# Tuning an antibody Fv against a MOSC domain protein

An arginine on one strand of the target, a MOSC domain-containing protein from Intrasporangiaceae, meets both chains of our starting antibody Fv. Every structure and binding effect here is a computational prediction, with no experimental measurement behind it.

The target: MTTRVTQIHTYPVKGQPGTDLDECVVEAEGMAGDRRKKAALHLVAKSDAATTRANLVVDISADALRSFIGARLRVGDIVVGITGSARNCPGVYAEVVTSGEVHLGDVVAPVEKRTDSPIRA

The starting Fv: VH: EVQLQQSGAEVVRSGASVKLSCTASGFTFTGYFIHWVKQRPEKGLEWIGWINYQGDTYYVPKFQGKATMTADTSSNTAYLQLSSLTSEDTAVYYCNAQTFNSYFPKDYWGQGTLVTVSA VL: DIVMTQSQKFMSTSVGDRVSITCKASQNVENFVAWYQQKPGQSPKLMIYSASNRYTGVPDRFTGSGSGTDFTLTISNMQSEDLADYFCQQSYDMPPTFGAGTKLELK

Predicted structure:
Amino acid sequence: MTTRVTQIHTYPVKGQPGTDLDECVVEAEGMAGDRRKKAALHLVAKSDAATTRANLVVDISADALRSFIGARLRVGDIVVGITGSARNCPGVYAEVVTSGEVHLGDVVAPVEKRTDSPIRA
Amino acid sequence: EVQLQQSGAEVVRSGASVKLSCTASGFTFTGYFIHWVKQRPEKGLEWIGWINYQGDTYYVPKFQGKATMTADTSSNTAYLQLSSLTSEDTAVYYCNAQTFNSYFPKDYWGQGTLVTVSA
Amino acid sequence: DIVMTQSQKFMSTSVGDRVSITCKASQNVENFVAWYQQKPGQSPKLMIYSASNRYTGVPDRFTGSGSGTDFTLTISNMQSEDLADYFCQQSYDMPPTFGAGTKLELK
């Protein structure tokens, strides 16, 4: 099964509705037009999208997404490093490894081929 | 200003365990991965594993069962416990705090802790 | 595991020289290569990340180049404080692995 980006959102102003996008430039500190936050990006599984204010919604199980903590994911033209779980909401936080553009439907895949998951810890 | 301070050198008997510490000052572990690296002169640098600020861990298979990593965010300290010590465990052990960010990477190293295993 | 090979264990050099240290990966690691400097009794220090980016505070005489499998660290205008061991490291695949190192010695 191919994992893809299903939604793209930015939140320019804290506490206000976000912007739904078909594509976005991702820079060193996060998505263009997004407010600066402690984490550059917030990714969630599709099943959790309605309950949180995430930047990227990915068509993958929540458990599988969390299994990428400590790994790099290629998302279209960008690469992100998954740093940990979000504390007060679903999903994971990420930092930008390689800047570029992200588009709806972009393939999401680990940069390295992994046979075992960090879940074993 | 920014520092990872590791615990002092250890001389321990074969078969025993030792617990090494690595304390951050000038920053907190949030958003960092704490790596542990073993160095012996003839073996070079060997990566043991990582622990993140939330307690998630990854171990290289050869160190599973040998090494146990924990972290205490309240004291900003990471720990490496080595069990069932043998002469092969005699080495300098480094902690290394890293972020993923390619534009403003952070890479801090402790000073290393020498562990010497005696018969 | 990905093997990082540094074919030169030792290199003799003089102040002012241009020195090139090579590193070969056993498979494509894209640009996920770092170079570390280590002096006797000290911890490793990051010099270059992502194959070609200088870490904070690293003098511009240090240049990283390469991608895929072949990587080079170049020191232009060698200084006495540059005498050290230099290690390449890949972080493309788990586990991260280090080259065996290249020790620079003053001629």

Numbering runs sequentially along each chain. Binder residues are marked VH or VL, and each round is compared with the working design, the best so far.

## VL p.Glu30Tyr

VL Glu30, in CDR-L1, forms a salt bridge with target Arg74. Does tyrosine here damage binding?

It does; predicted binding suffers badly, and no reliable pose emerges. Losing the negative charge opposite the arginine is the likely cause.

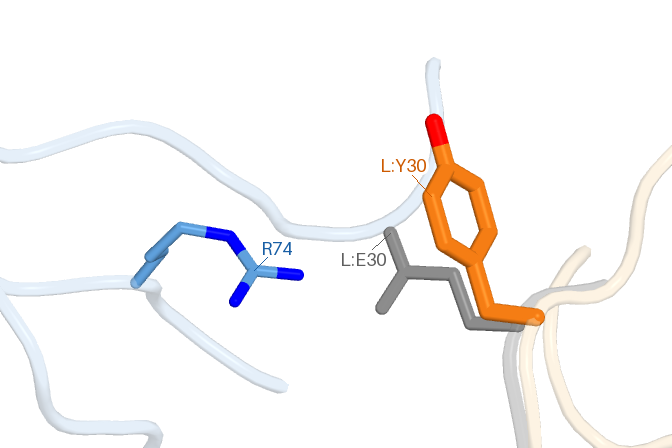
VL p.Glu30Tyr overlaid on the earlier pose near Arg74, with the old side chain gray, the new one orange and target residues blue. Dashes in these pictures mark polar contacts in a single prediction; only those that persist from model to model count as bonds in the text.

## VH p.Tyr58Val + p.Phe100Tyr

VH Tyr58, in CDR-H2, grazes target Arg114 and Pro118. VH Phe100, in CDR-H3, lies against target Gly70, Ala71, Arg72 and Gly81. Is this pair better, worse or a tie?

Far worse, in the prediction, with no trustworthy placement. An added hydroxyl may fit poorly in that snug patch, though the valine could also be responsible.

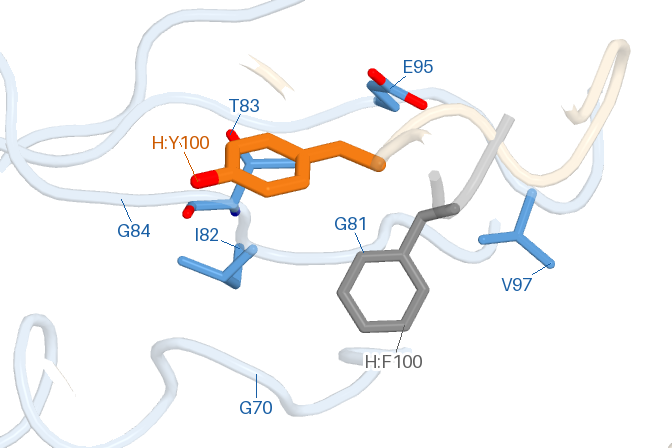
VH p.Phe100Tyr overlaid on the earlier pose, near target Gly70, Gly81 and Glu95.

## VH p.Phe33Lys + p.Phe104Asp

VH Phe33, in CDR-H1, covers target Ile69, Gly70 and Thr83, while VH Phe104 brushes target Glu29. Do these replacements strengthen, weaken or preserve binding?

They weaken it greatly, by this estimate. The pose is uncertain, but lysine on a largely nonpolar patch and aspartate beside a glutamate are both plausible liabilities.

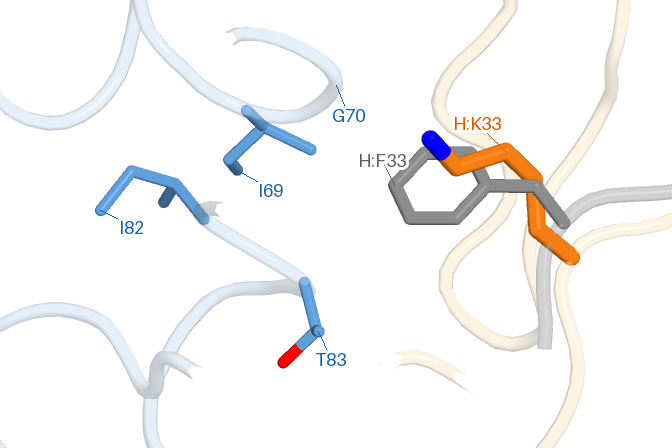
VH p.Phe33Lys overlaid on the earlier pose, near target Ile69, Gly70 and Thr83.

## VH p.Asp56Ile + p.Asn101Leu

VH Asp56 lightly touches target Arg66 and Ile69. VH Asn101 rests on target Glu95 and hydrogen-bonds to it through its own backbone. Would ordering this variant give us a better binder?

No, a much worse one is predicted, with no dependable pose. Both replacements put greasy side chains near charged target residues, which may be costly.

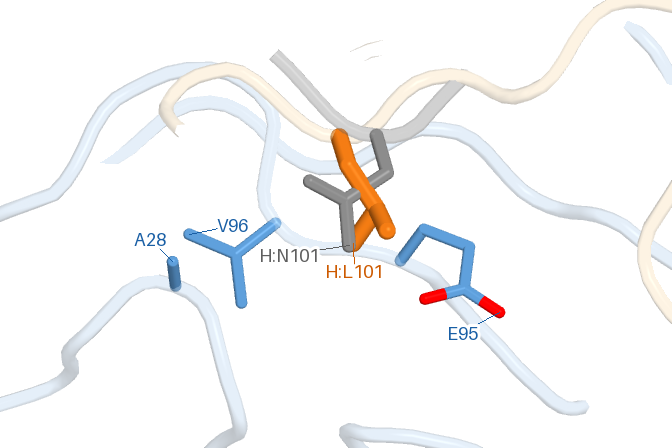
VH p.Asn101Leu with target Ala28, Glu95 and Val96.

## VH p.Trp50Arg + p.Tyr103His

VH Trp50 sits against target Ile69 and Gly70. VH Tyr103 contacts target Ala28 and Ser99, hydrogen-bonding to the serine's backbone and side chain. Does this pair make the binder less effective?

Yes, far less, as modelled, and its placement is unclear. Arginine probably replaces a broad nonpolar ring poorly, and histidine may fall short of the tyrosine's partners.

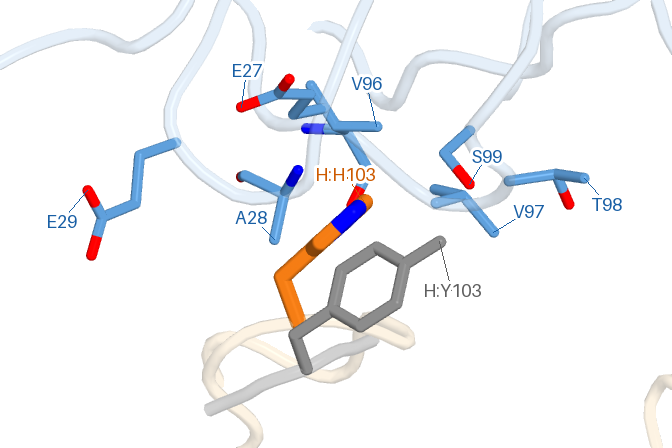
VH p.Tyr103His overlaid on the earlier pose, near target Ala28 and Ser99.

## VH p.Asp56Tyr + p.Tyr103Asp

VH Asp56 skims target Arg66 and Ile69, and VH Tyr103 engages target Ala28 and Ser99. Is this variant a poorer binder than the working design?

Yes, it is predicted to be much poorer and finds no convincing pose. Aspartate would remove the ring and bring negative charge near target Glu27 and Glu29, though the new tyrosine may share the blame.

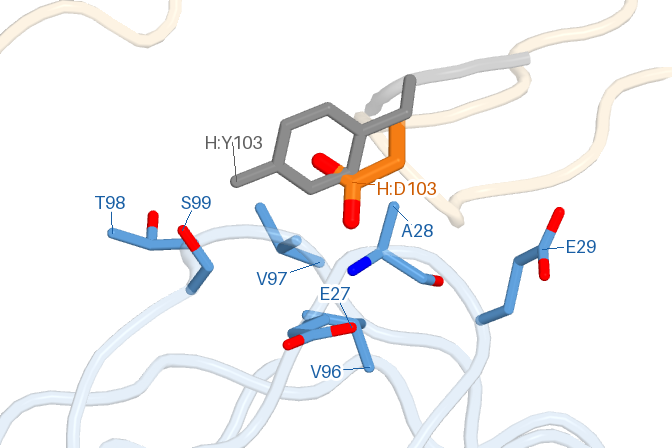
VH p.Tyr103Asp overlaid on the earlier pose, near target Glu27, Ala28, Glu29 and Ser99.

## VH p.Phe33Met + p.Ser102Pro

VH Phe33 lies over target Ile69, Gly70 and Thr83. VH Ser102 touches target Val97 and hydrogen-bonds to its backbone. Do these replacements harm binding?

They do; computed binding drops sharply, leaving the pose unresolved. Methionine lacks a flat face, while proline has no hydroxyl and may distort CDR-H3.

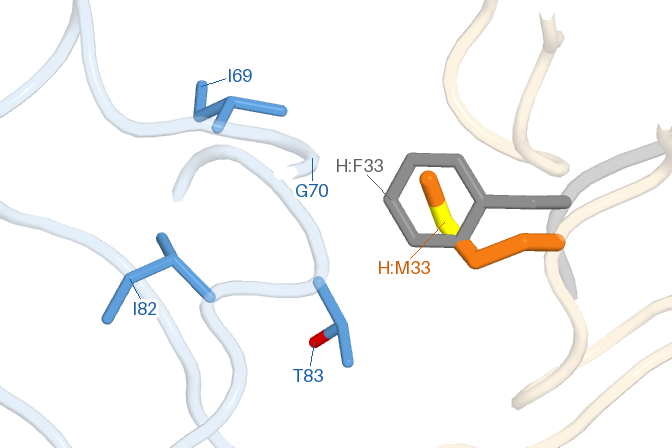
VH p.Phe33Met with target Ile69, Gly70 and Thr83.

## VH p.Phe33His + VL p.Ser91Thr

VH Phe33 covers the patch around target Gly70, and the backbone of VL Ser91, in CDR-L3, hydrogen-bonds to target Arg72. Better, worse or a tie?

Much worse, by prediction, without a credible pose. Histidine may be too polar, or threonine's methyl may crowd the arginine. Every loss of VH Phe33 has fared badly, but always alongside another replacement.

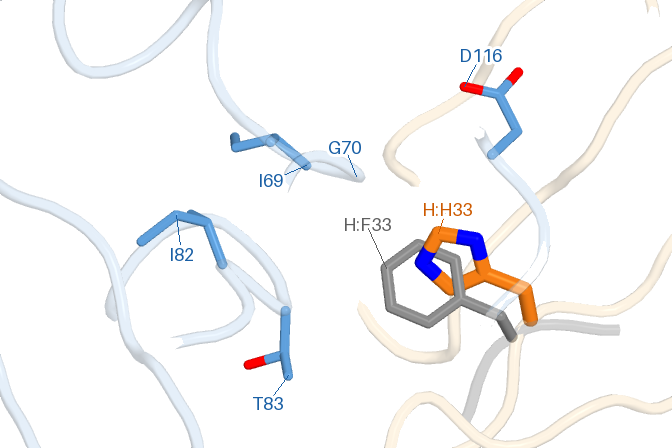
VH p.Phe33His with target Ile69, Gly70 and Thr83.

## VH p.Gln54Lys

VH Gln54, in CDR-H2, rests against target Gly84 and Ser85, hydrogen-bonding to the serine's backbone. What is the best estimate for lysine: stronger, weaker or unchanged binding?

Weaker, by this estimate, with an uncertain pose. Lysine cannot reproduce the amide's hydrogen bonding, and nearby target Arg87 may repel it.

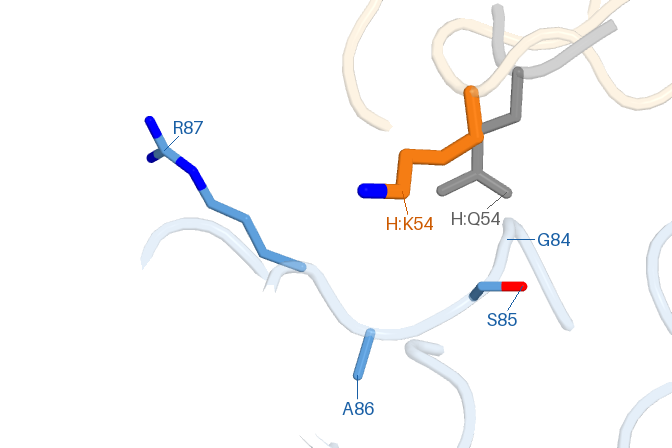
VH p.Gln54Lys with target Gly84, Ser85 and Arg87.

## VH p.Thr57Gln + p.Ser102Pro

VH Thr57 just reaches target Pro118, and VH Ser102 bonds to the backbone of target Val97. Would ordering this pair get us a better binder?

No, a worse one is expected, and no firm pose appears. Proline has now featured in two losing pairs, which casts suspicion on it without isolating it.

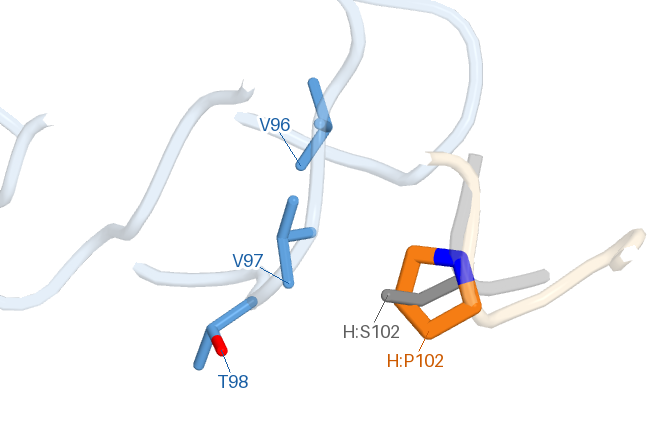
VH p.Ser102Pro with target Val96, Val97 and Thr98.

## VH p.Tyr58Arg

VH Tyr58 makes only glancing contact with target Arg114 and Pro118. Does arginine render the binder less effective?

No, it is predicted to be more effective, and it joins the working design. VH Arg58 settles against target Ile119, and VH Asp56 now packs against target Ile69. The long, flexible side chain seems to reach surface that the ring could not.

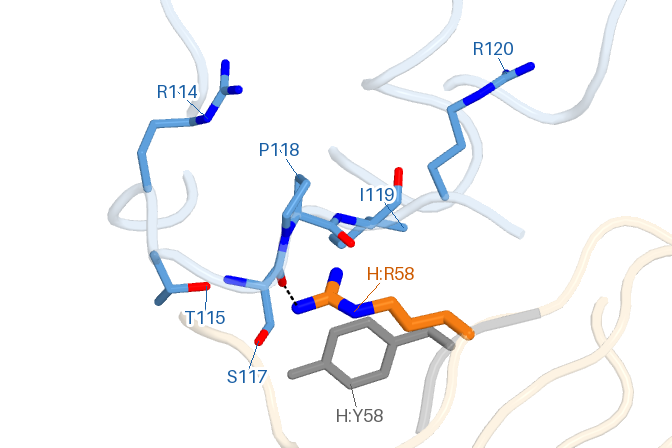
VH p.Tyr58Arg with target Arg114, Pro118 and Ile119.

## VH p.Thr57Arg

Next door, VH Thr57 has no lasting contact with the target. Is the arginine variant a poorer binder than the working design?

Yes, far poorer in the calculation, with no reliable pose. The contacts do not explain this; perhaps threonine supports the shape of CDR-H2.

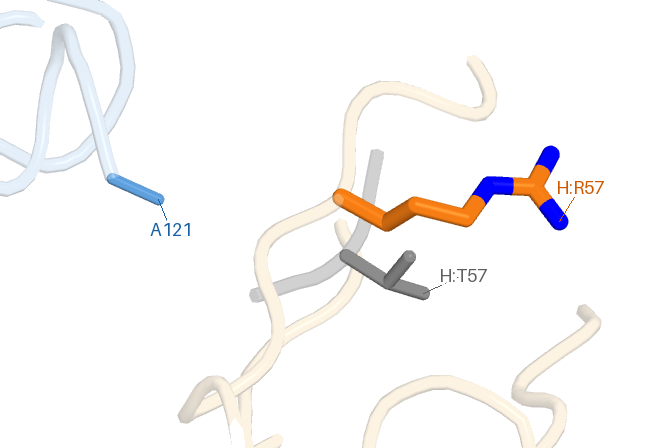
VH p.Thr57Arg with target Ala121.

## VL p.Asp93Ser

VL Asp93, in CDR-L3, now only brushes target Glu112, Lys113 and Thr115. Does serine damage binding?

It doesn't; predicted binding improves, and we keep the replacement. VL Ser93 nestles against target Glu112, and VH Phe100 gains contact with target Glu95. Removing a negative charge beside the glutamate probably lets the loop settle.

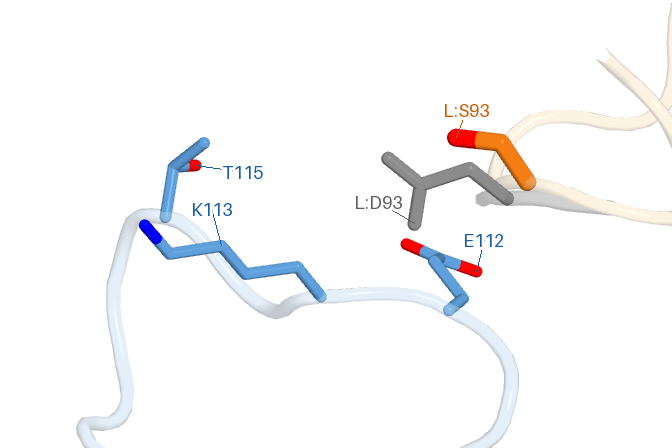
VL p.Asp93Ser with target Glu112, Lys113 and Thr115.

## VL p.Met94Arg + p.Pro96Tyr

The backbone of VL Met94 hydrogen-bonds to target Glu112, while VL Pro96 makes no consistent contact. Does this pair rate as better, worse or a tie?

Better, as computed, and both replacements carry forward. VL Arg94 lies close to the like-charged target Arg114, VL Tyr96 grazes target Gly70, and VH Arg58 gains a hydrogen bond to the backbone of target Ser67. The new residues' own contacts hardly explain the gain, which may be indirect, and neither can take sole credit.

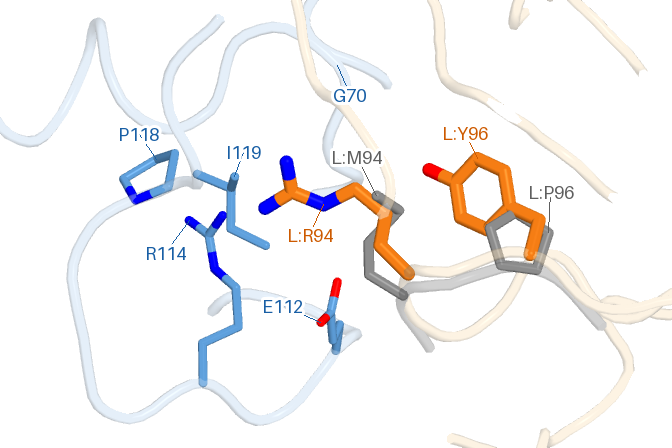
VL p.Met94Arg + p.Pro96Tyr with target Gly70, Glu112 and Arg114.

## VH p.Gly31Val + p.Phe100His

VH Gly31, in CDR-H1, skims target Thr83. VH Phe100 fits against target Gly70, Ala71, Arg72, Gly81 and Ile82. Would you expect binding to strengthen, weaken or hold?

It weakens greatly, by this estimate, and the pose is unresolved. Histidine, like tyrosine earlier, adds polarity where a plain ring seems to belong, though valine could also crowd the interface.

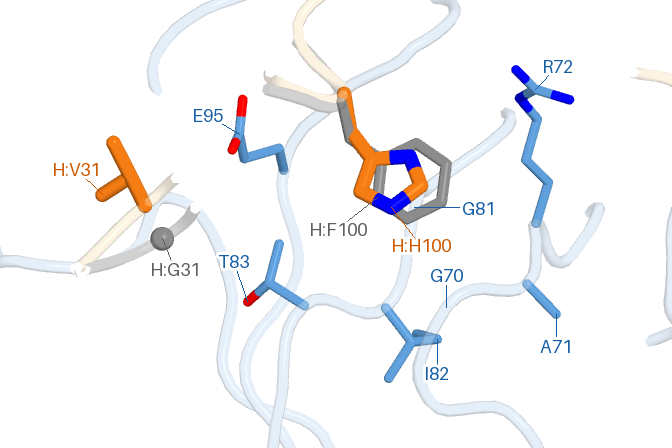
VH p.Gly31Val + p.Phe100His with target Gly70, Arg72, Gly81 and Thr83.

## VL p.Glu30Gln

VL Glu30 still forms its salt bridge with target Arg74. Would ordering glutamine here give us a better binder?

No, a far worse one is predicted. VL Gln30 hydrogen-bonds to target Arg74, but two bonds vanish elsewhere: VH Asn101 to the backbone of target Ala28, and VL Ser91 to target Arg72. Glutamine keeps nearly the same shape, so this round and the tyrosine round together suggest that the charge matters.

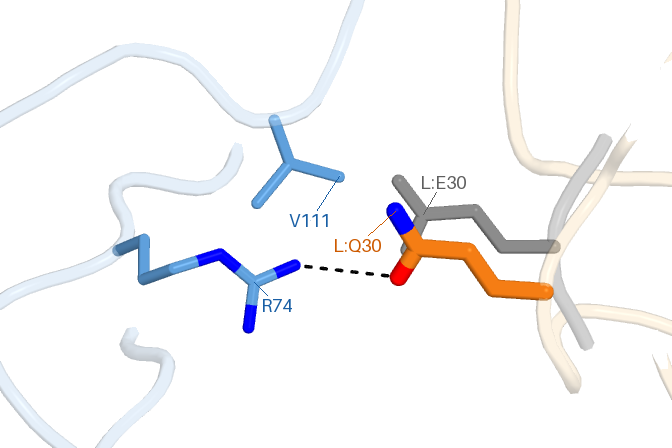
VL p.Glu30Gln with target Arg74 and Val111.

## The resulting design

The best design carries VH p.Tyr58Arg and VL p.Asp93Ser + p.Met94Arg + p.Pro96Tyr. It is predicted to bind far better than the start, with moderate confidence in the modelled interface.

Its sequence: VH: EVQLQQSGAEVVRSGASVKLSCTASGFTFTGYFIHWVKQRPEKGLEWIGWINYQGDTRYVPKFQGKATMTADTSSNTAYLQLSSLTSEDTAVYYCNAQTFNSYFPKDYWGQGTLVTVSA VL: DIVMTQSQKFMSTSVGDRVSITCKASQNVENFVAWYQQKPGQSPKLMIYSASNRYTGVPDRFTGSGSGTDFTLTISNMQSEDLADYFCQQSYSRPYTFGAGTKLELK

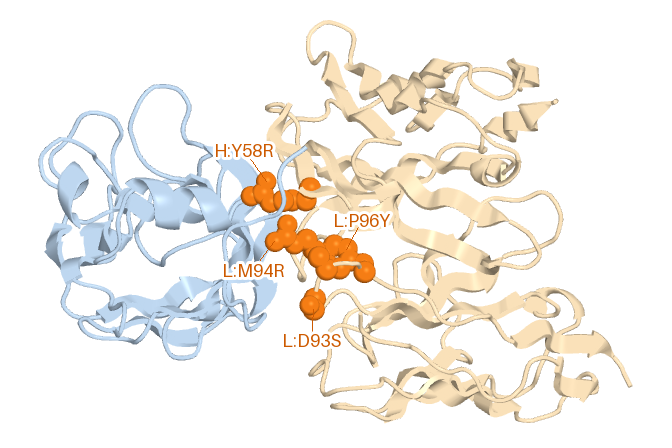
The whole final complex, with the target pale blue, the binder pale orange and side chains that differ from the start as orange spheres.

## What this target wants

The predictions favor a negative charge at VL 30, facing target Arg74, and a neutral amide at VH 54, beside target Ser85. They also favor keeping VH Phe33, Trp50 and Phe100 over the surface around target Gly70, with small, polar VH Ser102 at target Val97 and VH Tyr103 bonding to target Ser99. Those five positions were changed only in pairs, so their individual importance is less certain. VL Phe32 and Ser91 hold target Arg72 in the model, and VL Tyr92 holds target Val111.

Predicted gains come where contact was light: a long arginine at VH 58, a small neutral serine at VL 93 beside target Glu112, and VL Arg94 with Tyr96 as a pair. The calculations argue against neutralizing VL Glu30, making the central rings more polar, or introducing proline at VH 102, lysine at VH 54 or arginine at VH 57.